# Side-chain swaps in a nanobody against an Aeromicrobium DUF4333 protein

The target, a DUF4333 domain-containing protein from an unclassified Aeromicrobium: MRTSIIAASLVASALLSGCSSGNDDAATRTAERLHASLQAEDGSAACDLLSDDAQEQLAESGDSCESAVMDAGIPDTGRVVAVKVYGTAAQVRYDEDVVFLGEFSDGWKVTAAGCSPQADAPYDCQVQGG

The starting binder, a 125-residue nanobody: QVQLVESGGGSVQAGGSLRLSCVASGDISDIFLFGWFRQAPGKEREGVAALEVDVGITYYADSVKGRFTVSLDNAKNTVYLQMNSLKPEDTALYYCAAERGFFSIPLNPDSYAYWGQGTQVTVSA

Predicted starting complex, target first:
């Protein structure tokens, strides 16, 4: 999953029927791991799940990504209510949060979290890259 | 690709109601957003209402909140705009639009890839 699995992951050659399903599961598990790490107050684990750009943004706003992610205001989540994958991007929607992810060479990473939809503007996210 | 066909426009007096329909066909299984837009003569196209397909979250322009309701009938692939308490300012050509991308801004016409031909709504004083 992290390295060769992402390249050879459930995504690629298993396009029989499970590839699309495997992408949904992998993106969802990454989003769930982020929230679990935050609940466990494990900023290092939380940061490892973020894209490089999201980590860089957080490090610019605080002393480190690890401390800044804990202070970012990402809400506690309820259940997953929807998952959508489009190409190498995914959206995982919870009762109280929307999480965006990208598929990179080392696996799915969270590119934005703590997101709220807006009618006339891009999503308002507590953590985002780029 | 995606085809959108609007209907239900017409003329009505102020205070009246109309229900617009938009039938979607083609490759529509992964549409993320449906939107209703309008354009009055001499004005820019503006967002009216939008709906996220998977979760049913709706968005409304401030000028129509409480008067207009967007909804989706998945069985018929039809998006509705119920317009109540119509005002002369609601007079416009109304368009249905659709978008697959989930980075889109619901009431921004630039976010939408697919468009219908429009249906005219005229509200007389």
């Amino acid at each position: 999953m992290r390295t060769s699995i992402i390249a050879a992951s459930l995504v690629a050659s298993a396009l029989l029927s499970g590839c699309s399903s495997g992408n949904d599961d992998a993106a969802t598990r990454t989003a769930e791991r982020l929230h679990a790490s935050l609940q466990a107050e494990d900023g290092s684990a939380a940061c490892d799940l973020l894209s490089d750009d999201a980590q860089e943004q957080l490090a610019e706003s605080g002393d480190s990504c690890e401390s800044a992610v804990m202070d970012a205001g990402i809400p506690d989540t309820g259940r997953v209510v929807a998952v959508k994958v489009y190409g190498t991007a995914a959206q995982v929607r919870y009762d109280e949060d929307v999480v965006f992810l990208g598929e990179f060479s080392d696996g799915w990473k969270v590119t934005a979290a703590g997101c709220s939809p807006q009618a006339d503007a891009p999503y308002d996210c507590q953590v985002q890259g780029g | 690709q995606v085809q959108l066909v609007e209907s239900g426009g017409g003329s009505v007096q102020a205070g009246g109601s109309l229900r617009l329909s938009c039938v979607a066909s083609g490759d529509i299984s992964d549409i993320f957003l449906f939107g209703w837009f309008r354009q009055a003569p001499g004005k820019e196209r503006e967002g009216v209402a939008a709906l996220e397909v998977d979760v049913g979250i709706t968005y409304y322009a401030d000028s129509v909140k409480g008067r207009f309701t967007v909804s989706l009938d998945n069985a018929k692939n039809t998006v509705y705009l119920q317009m109540n308490s119509l005002k002369p300012e609601d007079t416009a050509l109304y368009y249905c639009a659709a978008e697959r991308g989930f980075f889109s801004i619901p009431l921004n016409p630039d976010s939408y890839a697919y468009w219908g031909q429009g249906t005219q709504v005229t509200v007389s004083a």

The site combined a strand surface, including the target's Lys84, Tyr86, Gln91, Arg93 and Phe100, with a loop running from its Pro117 to Tyr123. The binder's CDR1 lay against the strands, while CDR2 and CDR3 reached both parts. Residues are numbered sequentially along each chain, without an antibody numbering scheme.

Binding was never measured, and every structure and outcome here is a computed prediction.

## 1. Leu107 to Phe

The binder's Leu107, in CDR3, rested on the target's Ala119 and shared a backbone-to-backbone hydrogen bond with it. On this prediction, swapping it for Phe would make binding about the same, so the starting design stayed.

Phe107 kept both interactions, while a few contacts elsewhere came and went. A main-chain bond can survive a change of side chain, and either hydrophobic residue seemed able to cover the small alanine.

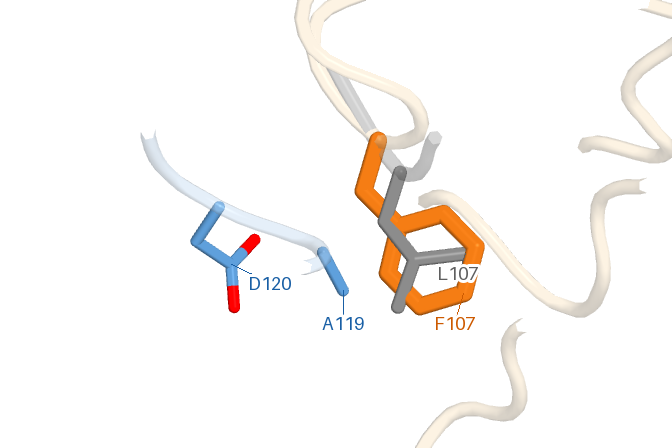
Leu107 to Phe beside the target's Ala119 and Asp120, with the old side chain gray, the new one orange and target residues blue. Only one of the repeated predictions is pictured each time, with dashes for its possible hydrogen bonds; the text goes by what most predictions agree on, which may be fewer bonds.

## 2. Asp54 to Tyr

Asp54, in the binder's CDR2, formed a salt bridge with the target's Lys84. Changing it to Tyr was likely a setback for binding, and the swap was dropped.

The ring lay against Lys84, but the charge pair was gone. The binder's Phe32 also lost touch with that lysine, and its Phe103 with the target's Ala89. A bulky ring probably compensated poorly for the salt bridge and unsettled the packing.

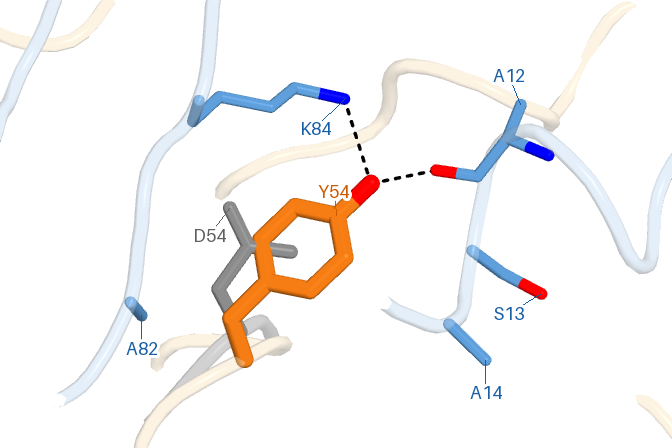
Asp54 to Tyr near the target's Ala82 and Lys84, with the old binder laid onto the new pose.

## 3. Asp30 to Glu and Ile105 to Pro

The binder's Asp30, in CDR1, only grazed the target's Lys84 and Tyr86, whereas Ile105, in CDR3, sat against the target's Asp120, Ala121 and Pro122. The variant with Glu30 and Pro105 was predicted to lose a great deal of affinity and was discarded.

It had no reliable pose from which to read contacts. Proline could have removed hydrophobic cover and distorted CDR3, but the longer acid at position 30 may have contributed too.

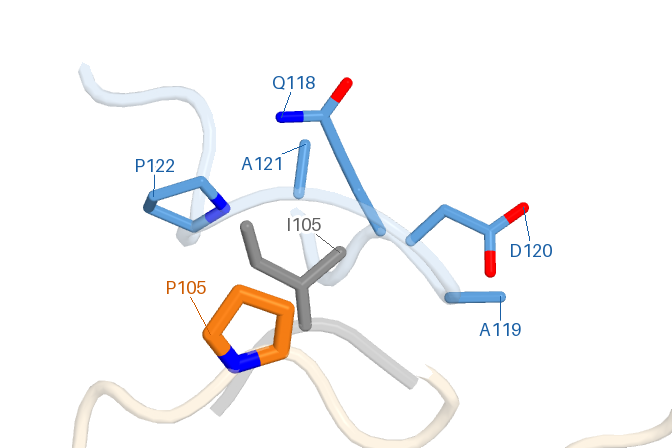
Ile105 to Pro beside the target's loop from Gln118 to Pro122.

## 4. Ile105 to Phe and Pro106 to Ala

Next to the binder's Ile105 and its hold on the target's Asp120 to Pro122, Pro106 touched the target's Ala119. Put simply, Phe105 with Ala106 was expected to make this binder stick much less tightly, and neither was kept.

The complex could not be placed with confidence. A ring may fit badly where branched isoleucine sat, and alanine would loosen a backbone that proline had restrained. Either could account for the loss.

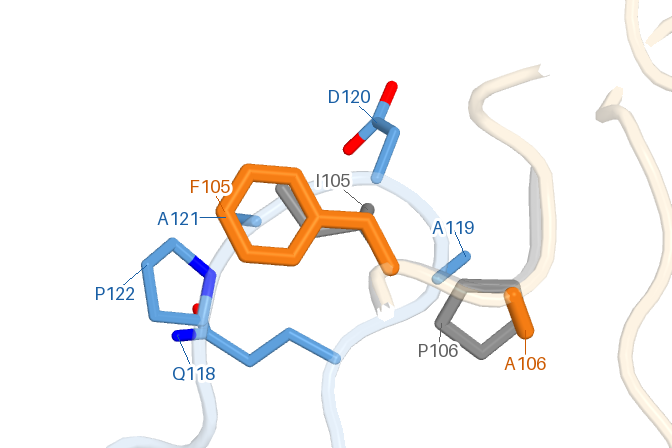
Ile105 to Phe and Pro106 to Ala along the target's Gln118 to Pro122.

## 5. Phe32 to Met and Phe102 to Met

The binder's Phe32, in CDR1, leaned on the target's Lys84 and Gln91. Phe102, in CDR3, touched the same two along with the target's Tyr86, Ala89, Ala90 and Phe100. When both became Met, predicted binding was weakened, so the starting design remained.

No dependable pose emerged. Methionine is hydrophobic but flexible, and it probably could not replace the broad, rigid face of a ring. This pair alone did not show which position mattered more.

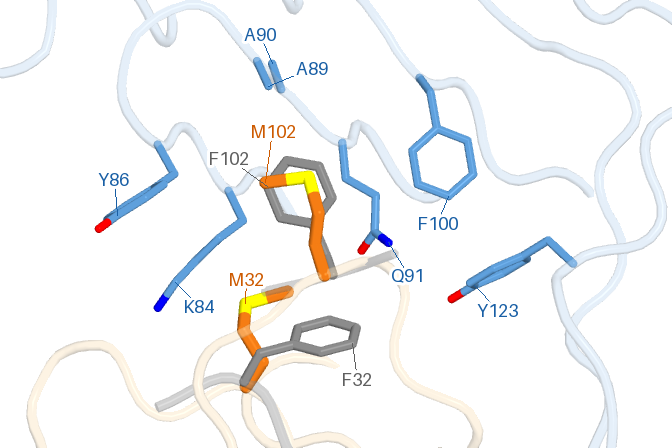
Phe32 to Met and Phe102 to Met around the target's Lys84, Tyr86, Gln91, Phe100 and Tyr123.

## 6. Phe102 to Val

Here only the binder's Phe102 changed, in its seat among the target's Lys84, Tyr86, Ala89, Ala90, Gln91 and Phe100. In terms of modelled binding, Val was a step backward from the best design so far and was set aside.

The pose was again uncertain. Valine is presumably too short to span this patch of aromatic rings, alanines and aliphatic side-chain stems, so hydrophobicity without size seemed insufficient.

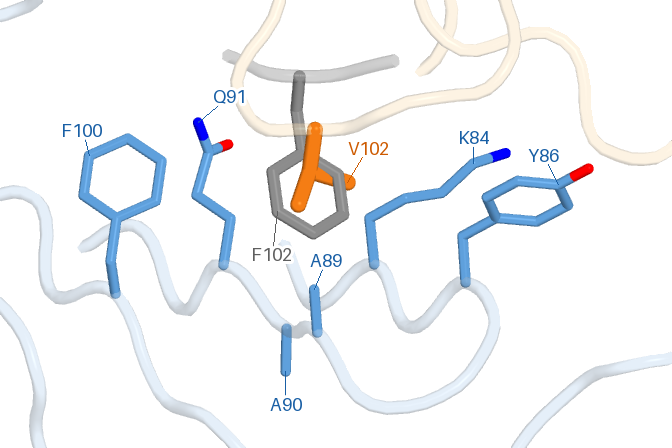
Phe102 to Val among the target's Lys84, Tyr86, Ala89, Ala90, Gln91 and Phe100.

## 7. Phe32 to Leu

This swap replaced only the binder's ring at position 32, which lay on the target's Lys84 and Gln91. On this prediction, Leu would make binding far weaker, and it was not adopted.

There was no trustworthy pose. A flat ring may lie along those long target side chains better than a forked leucine can. Why this single swap fared worse than the double methionine variant was left unexplained.

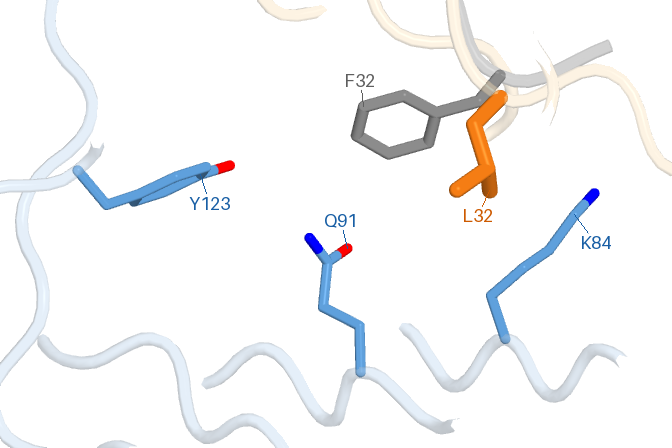
Phe32 to Leu near the target's Lys84, Gln91 and Tyr123.

## 8. Phe32 to Tyr and Asp54 to Gln

Both binder residues met the target's Lys84, Asp54 through its salt bridge and Phe32 through packing that extended to Gln91. Tyr32 with Gln54 was likely an improvement in binding, and this variant became the best design so far.

Tyr32 kept the ring's packing and added hydrogen bonds to the target's Gln91 and Tyr123. Gln54 gave up the salt bridge, settling on the target's Ala82 and hydrogen bonding to the backbone of its Val83. The binder's Arg100 also gained a backbone hydrogen bond with Lys84. The new polar links plausibly outweighed the lost charge pair, although neither swap can be credited alone.

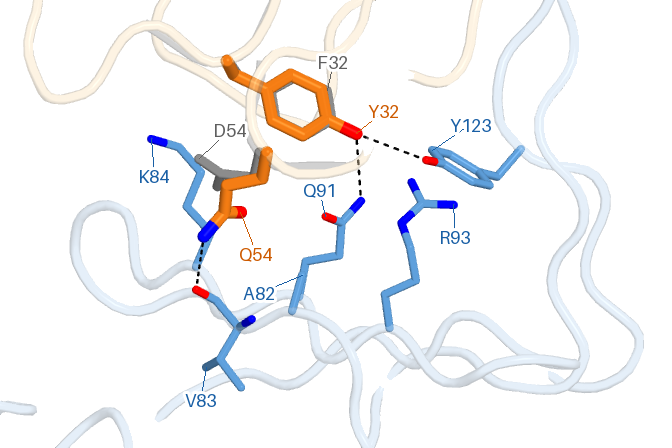
Phe32 to Tyr and Asp54 to Gln with the target's Ala82, Val83, Lys84, Gln91, Arg93 and Tyr123.

## 9. Tyr32 to Arg and Glu52 to Asp

The binder's Tyr32 now contacted the target's Lys84, Gln91 and Tyr123. Glu52, in CDR2, paired with the target's Arg93 and hydrogen bonded to Tyr123. The variant carrying Arg32 and Asp52 lost much of its computed affinity and went no further.

Its placement was unreliable. Arginine would bring positive charge close to Lys84, while aspartate, one carbon shorter than glutamate, might fall short of its partners. The two effects could not be separated.

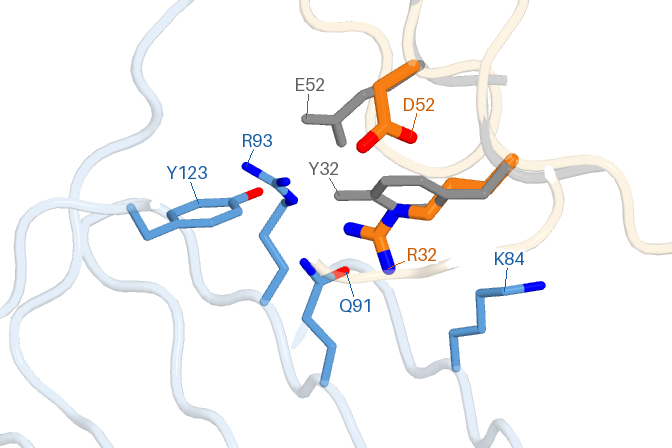
Tyr32 to Arg and Glu52 to Asp, overlaid on the earlier pose, with the target's Lys84, Gln91, Arg93 and Tyr123.

## 10. Glu52 to Gly

This swap removed the binder side chain linking the target's Arg93 and Tyr123. In short, Gly52 was predicted to make the binder hold on far less tightly, so Glu stayed.

No convincing complex was found. Glycine can supply neither the salt bridge nor the side-chain hydrogen bond, and its flexibility may also have loosened CDR2.

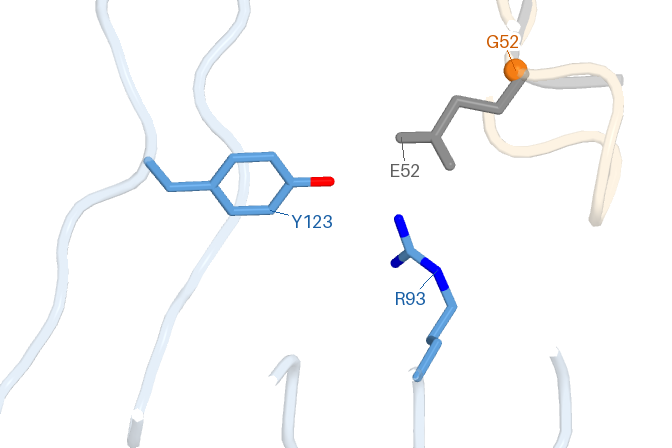
Glu52 to Gly, overlaid on the earlier pose, with the target's Arg93 and Tyr123.

## 11. Glu52 to Ile

The same binder glutamate, partner to the target's Arg93 and Tyr123, was exchanged for a branched hydrocarbon. When Ile was introduced into the best design so far, modelled binding was greatly weakened, and the swap was rejected.

The pose remained undetermined. Since bulk did no more good than glycine had, the carboxylate itself was probably what this polar spot needed.

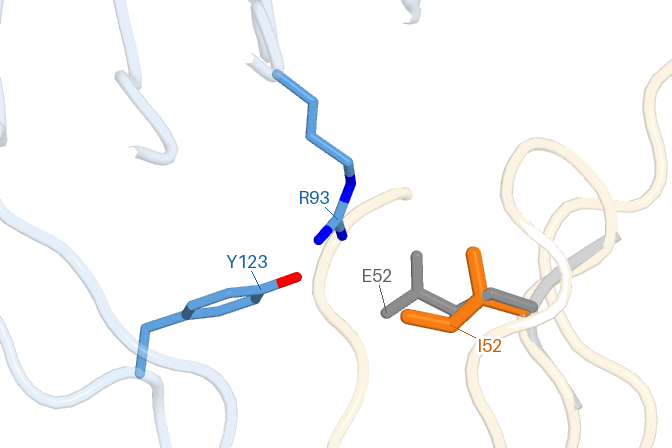
Glu52 to Ile, overlaid on the earlier pose, with the target's Arg93 and Tyr123.

## 12. Ile57 to Pro

In the best design so far, the binder's Ile57, in CDR2, only brushed the target's Arg93. For predicted binding, Pro was a step forward, and it was carried on with Tyr32 and Gln54.

Pro57 rested on the target's Pro117. The binder's Val55 gained packing on the target's Val81 and a backbone hydrogen bond with Arg93, and Glu52 now lay against Tyr123. In exchange, the binder's Tyr32 lost its packing on Gln91 and its bond to Tyr123, and Asp30 lost a backbone bond with Lys84. Proline may have held CDR2 in a better-fitting shape.

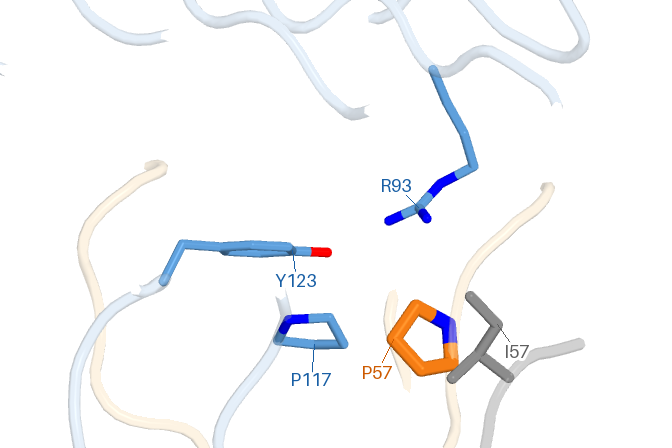
Ile57 to Pro with the target's Arg93, Pro117 and Tyr123.

## 13. Glu52 to Tyr and Gly56 to Lys

By now the binder's Glu52 formed salt bridges with both Lys84 and Arg93 of the target, besides bonding to and resting on Tyr123. Gly56, also in CDR2, made only glancing contact with Arg93. On this prediction, Tyr52 with Lys56 would make binding much weaker, and both were dropped.

No pose could be trusted. Losing the acid fitted the earlier results at position 52, though a lysine near Arg93 could have added repulsion.

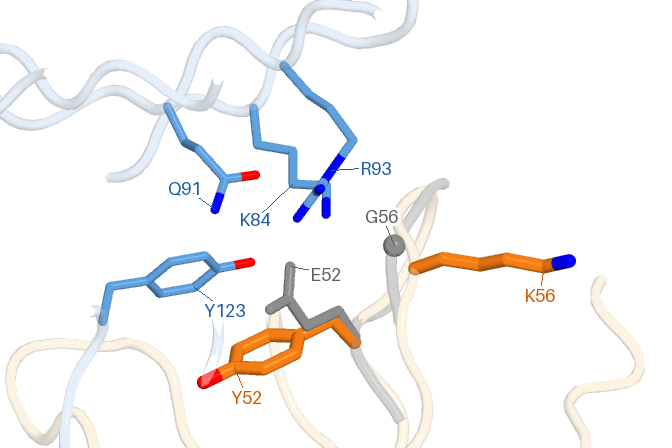
Glu52 to Tyr and Gly56 to Lys, overlaid on the earlier pose, with the target's Lys84, Gln91, Arg93 and Tyr123.

## 14. Phe34 to Met and Leu107 to Phe

The binder's Phe34, in CDR1, had no lasting contact with the target, while Leu107 still held the target's Ala119 by packing and a backbone bond. Met34 with Phe107 was likely a wash for binding, leaving the best design so far unchanged.

Met34 also stayed off the target, and Phe107 reproduced leucine's contacts. The interface apparently had little to respond to.

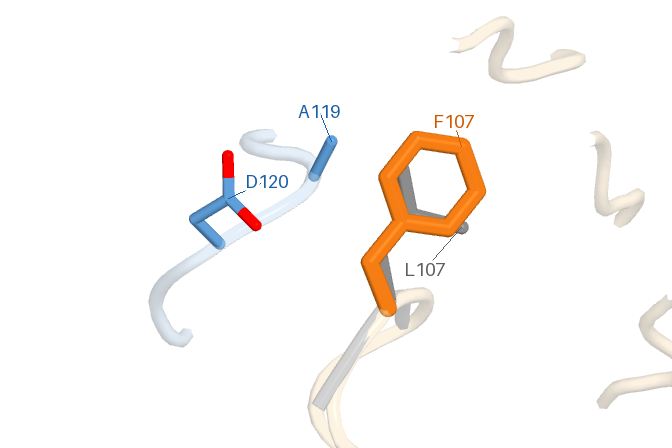
Leu107 to Phe beside the target's Ala119 and Asp120.

## 15. Ser104 to Ile and Leu107 to Phe

The binder's Ser104, in CDR3, made no consistent target contact, and Leu107 sat on the target's Ala119 as before. The variant with Ile104 and Phe107 gained predicted affinity, and both swaps were kept.

Phe107 preserved the Ala119 interactions, and Ile104 just reached the target's Ala121 and Pro122. The larger change was next door, where the binder's Phe103 gained packing on the target's Ala112, Pro122 and Tyr123. Branched isoleucine may have steadied CDR3 and seated that ring. Phe107 had made little difference before, which points toward Ile104, but Ile104 was never tried alone.

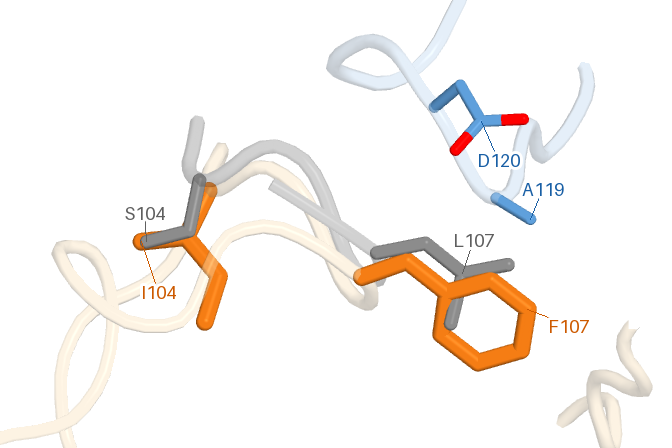
The Ser104 to Ile and Leu107 to Phe variant near the target's Ala119 and Asp120.

## The resulting design

The best design overall carried Tyr32, Gln54, Pro57, Ile104 and Phe107. It had a confidently modelled interface and was predicted to bind far better than the start.

Its sequence: QVQLVESGGGSVQAGGSLRLSCVASGDISDIYLFGWFRQAPGKEREGVAALEVQVGPTYYADSVKGRFTVSLDNAKNTVYLQMNSLKPEDTALYYCAAERGFFIIPFNPDSYAYWGQGTQVTVSA

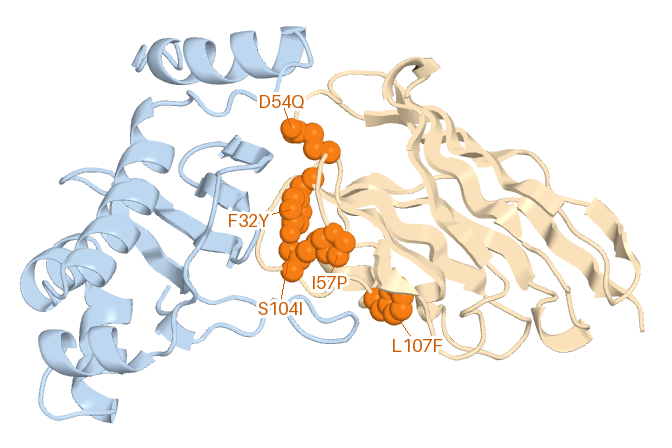
The final complex, with the target pale blue, the binder pale orange and side chains that differ from the start as orange spheres.

## What this target wants

On the strands, the predictions favor a glutamate at binder position 52, meeting the target's Lys84 and Arg93 and the nearby loop's Tyr123. They favor aromatic rings alongside it: Tyr32 against the target's Lys84 and Gln91, and Phe102 across the patch around its Tyr86 and Phe100. Position 54 could do without its charge, at least as Gln paired with Tyr32.

Along the target's loop, they favor hydrophobic cover from the binder's Pro57, Tyr59, Phe103, Ile105 and Pro106, probably helped by Ile104. Either Leu or Phe served at position 107, whose backbone bonded to the target's Ala119.

They argue against removing the acid at binder position 52, giving up the rings at 32 or 102, or putting Tyr at 54. Less firmly, because these came only in paired swaps, they also discourage shortening Glu52, disturbing Ile105 and Pro106, or adding positive charge near the target's Lys84 and Arg93.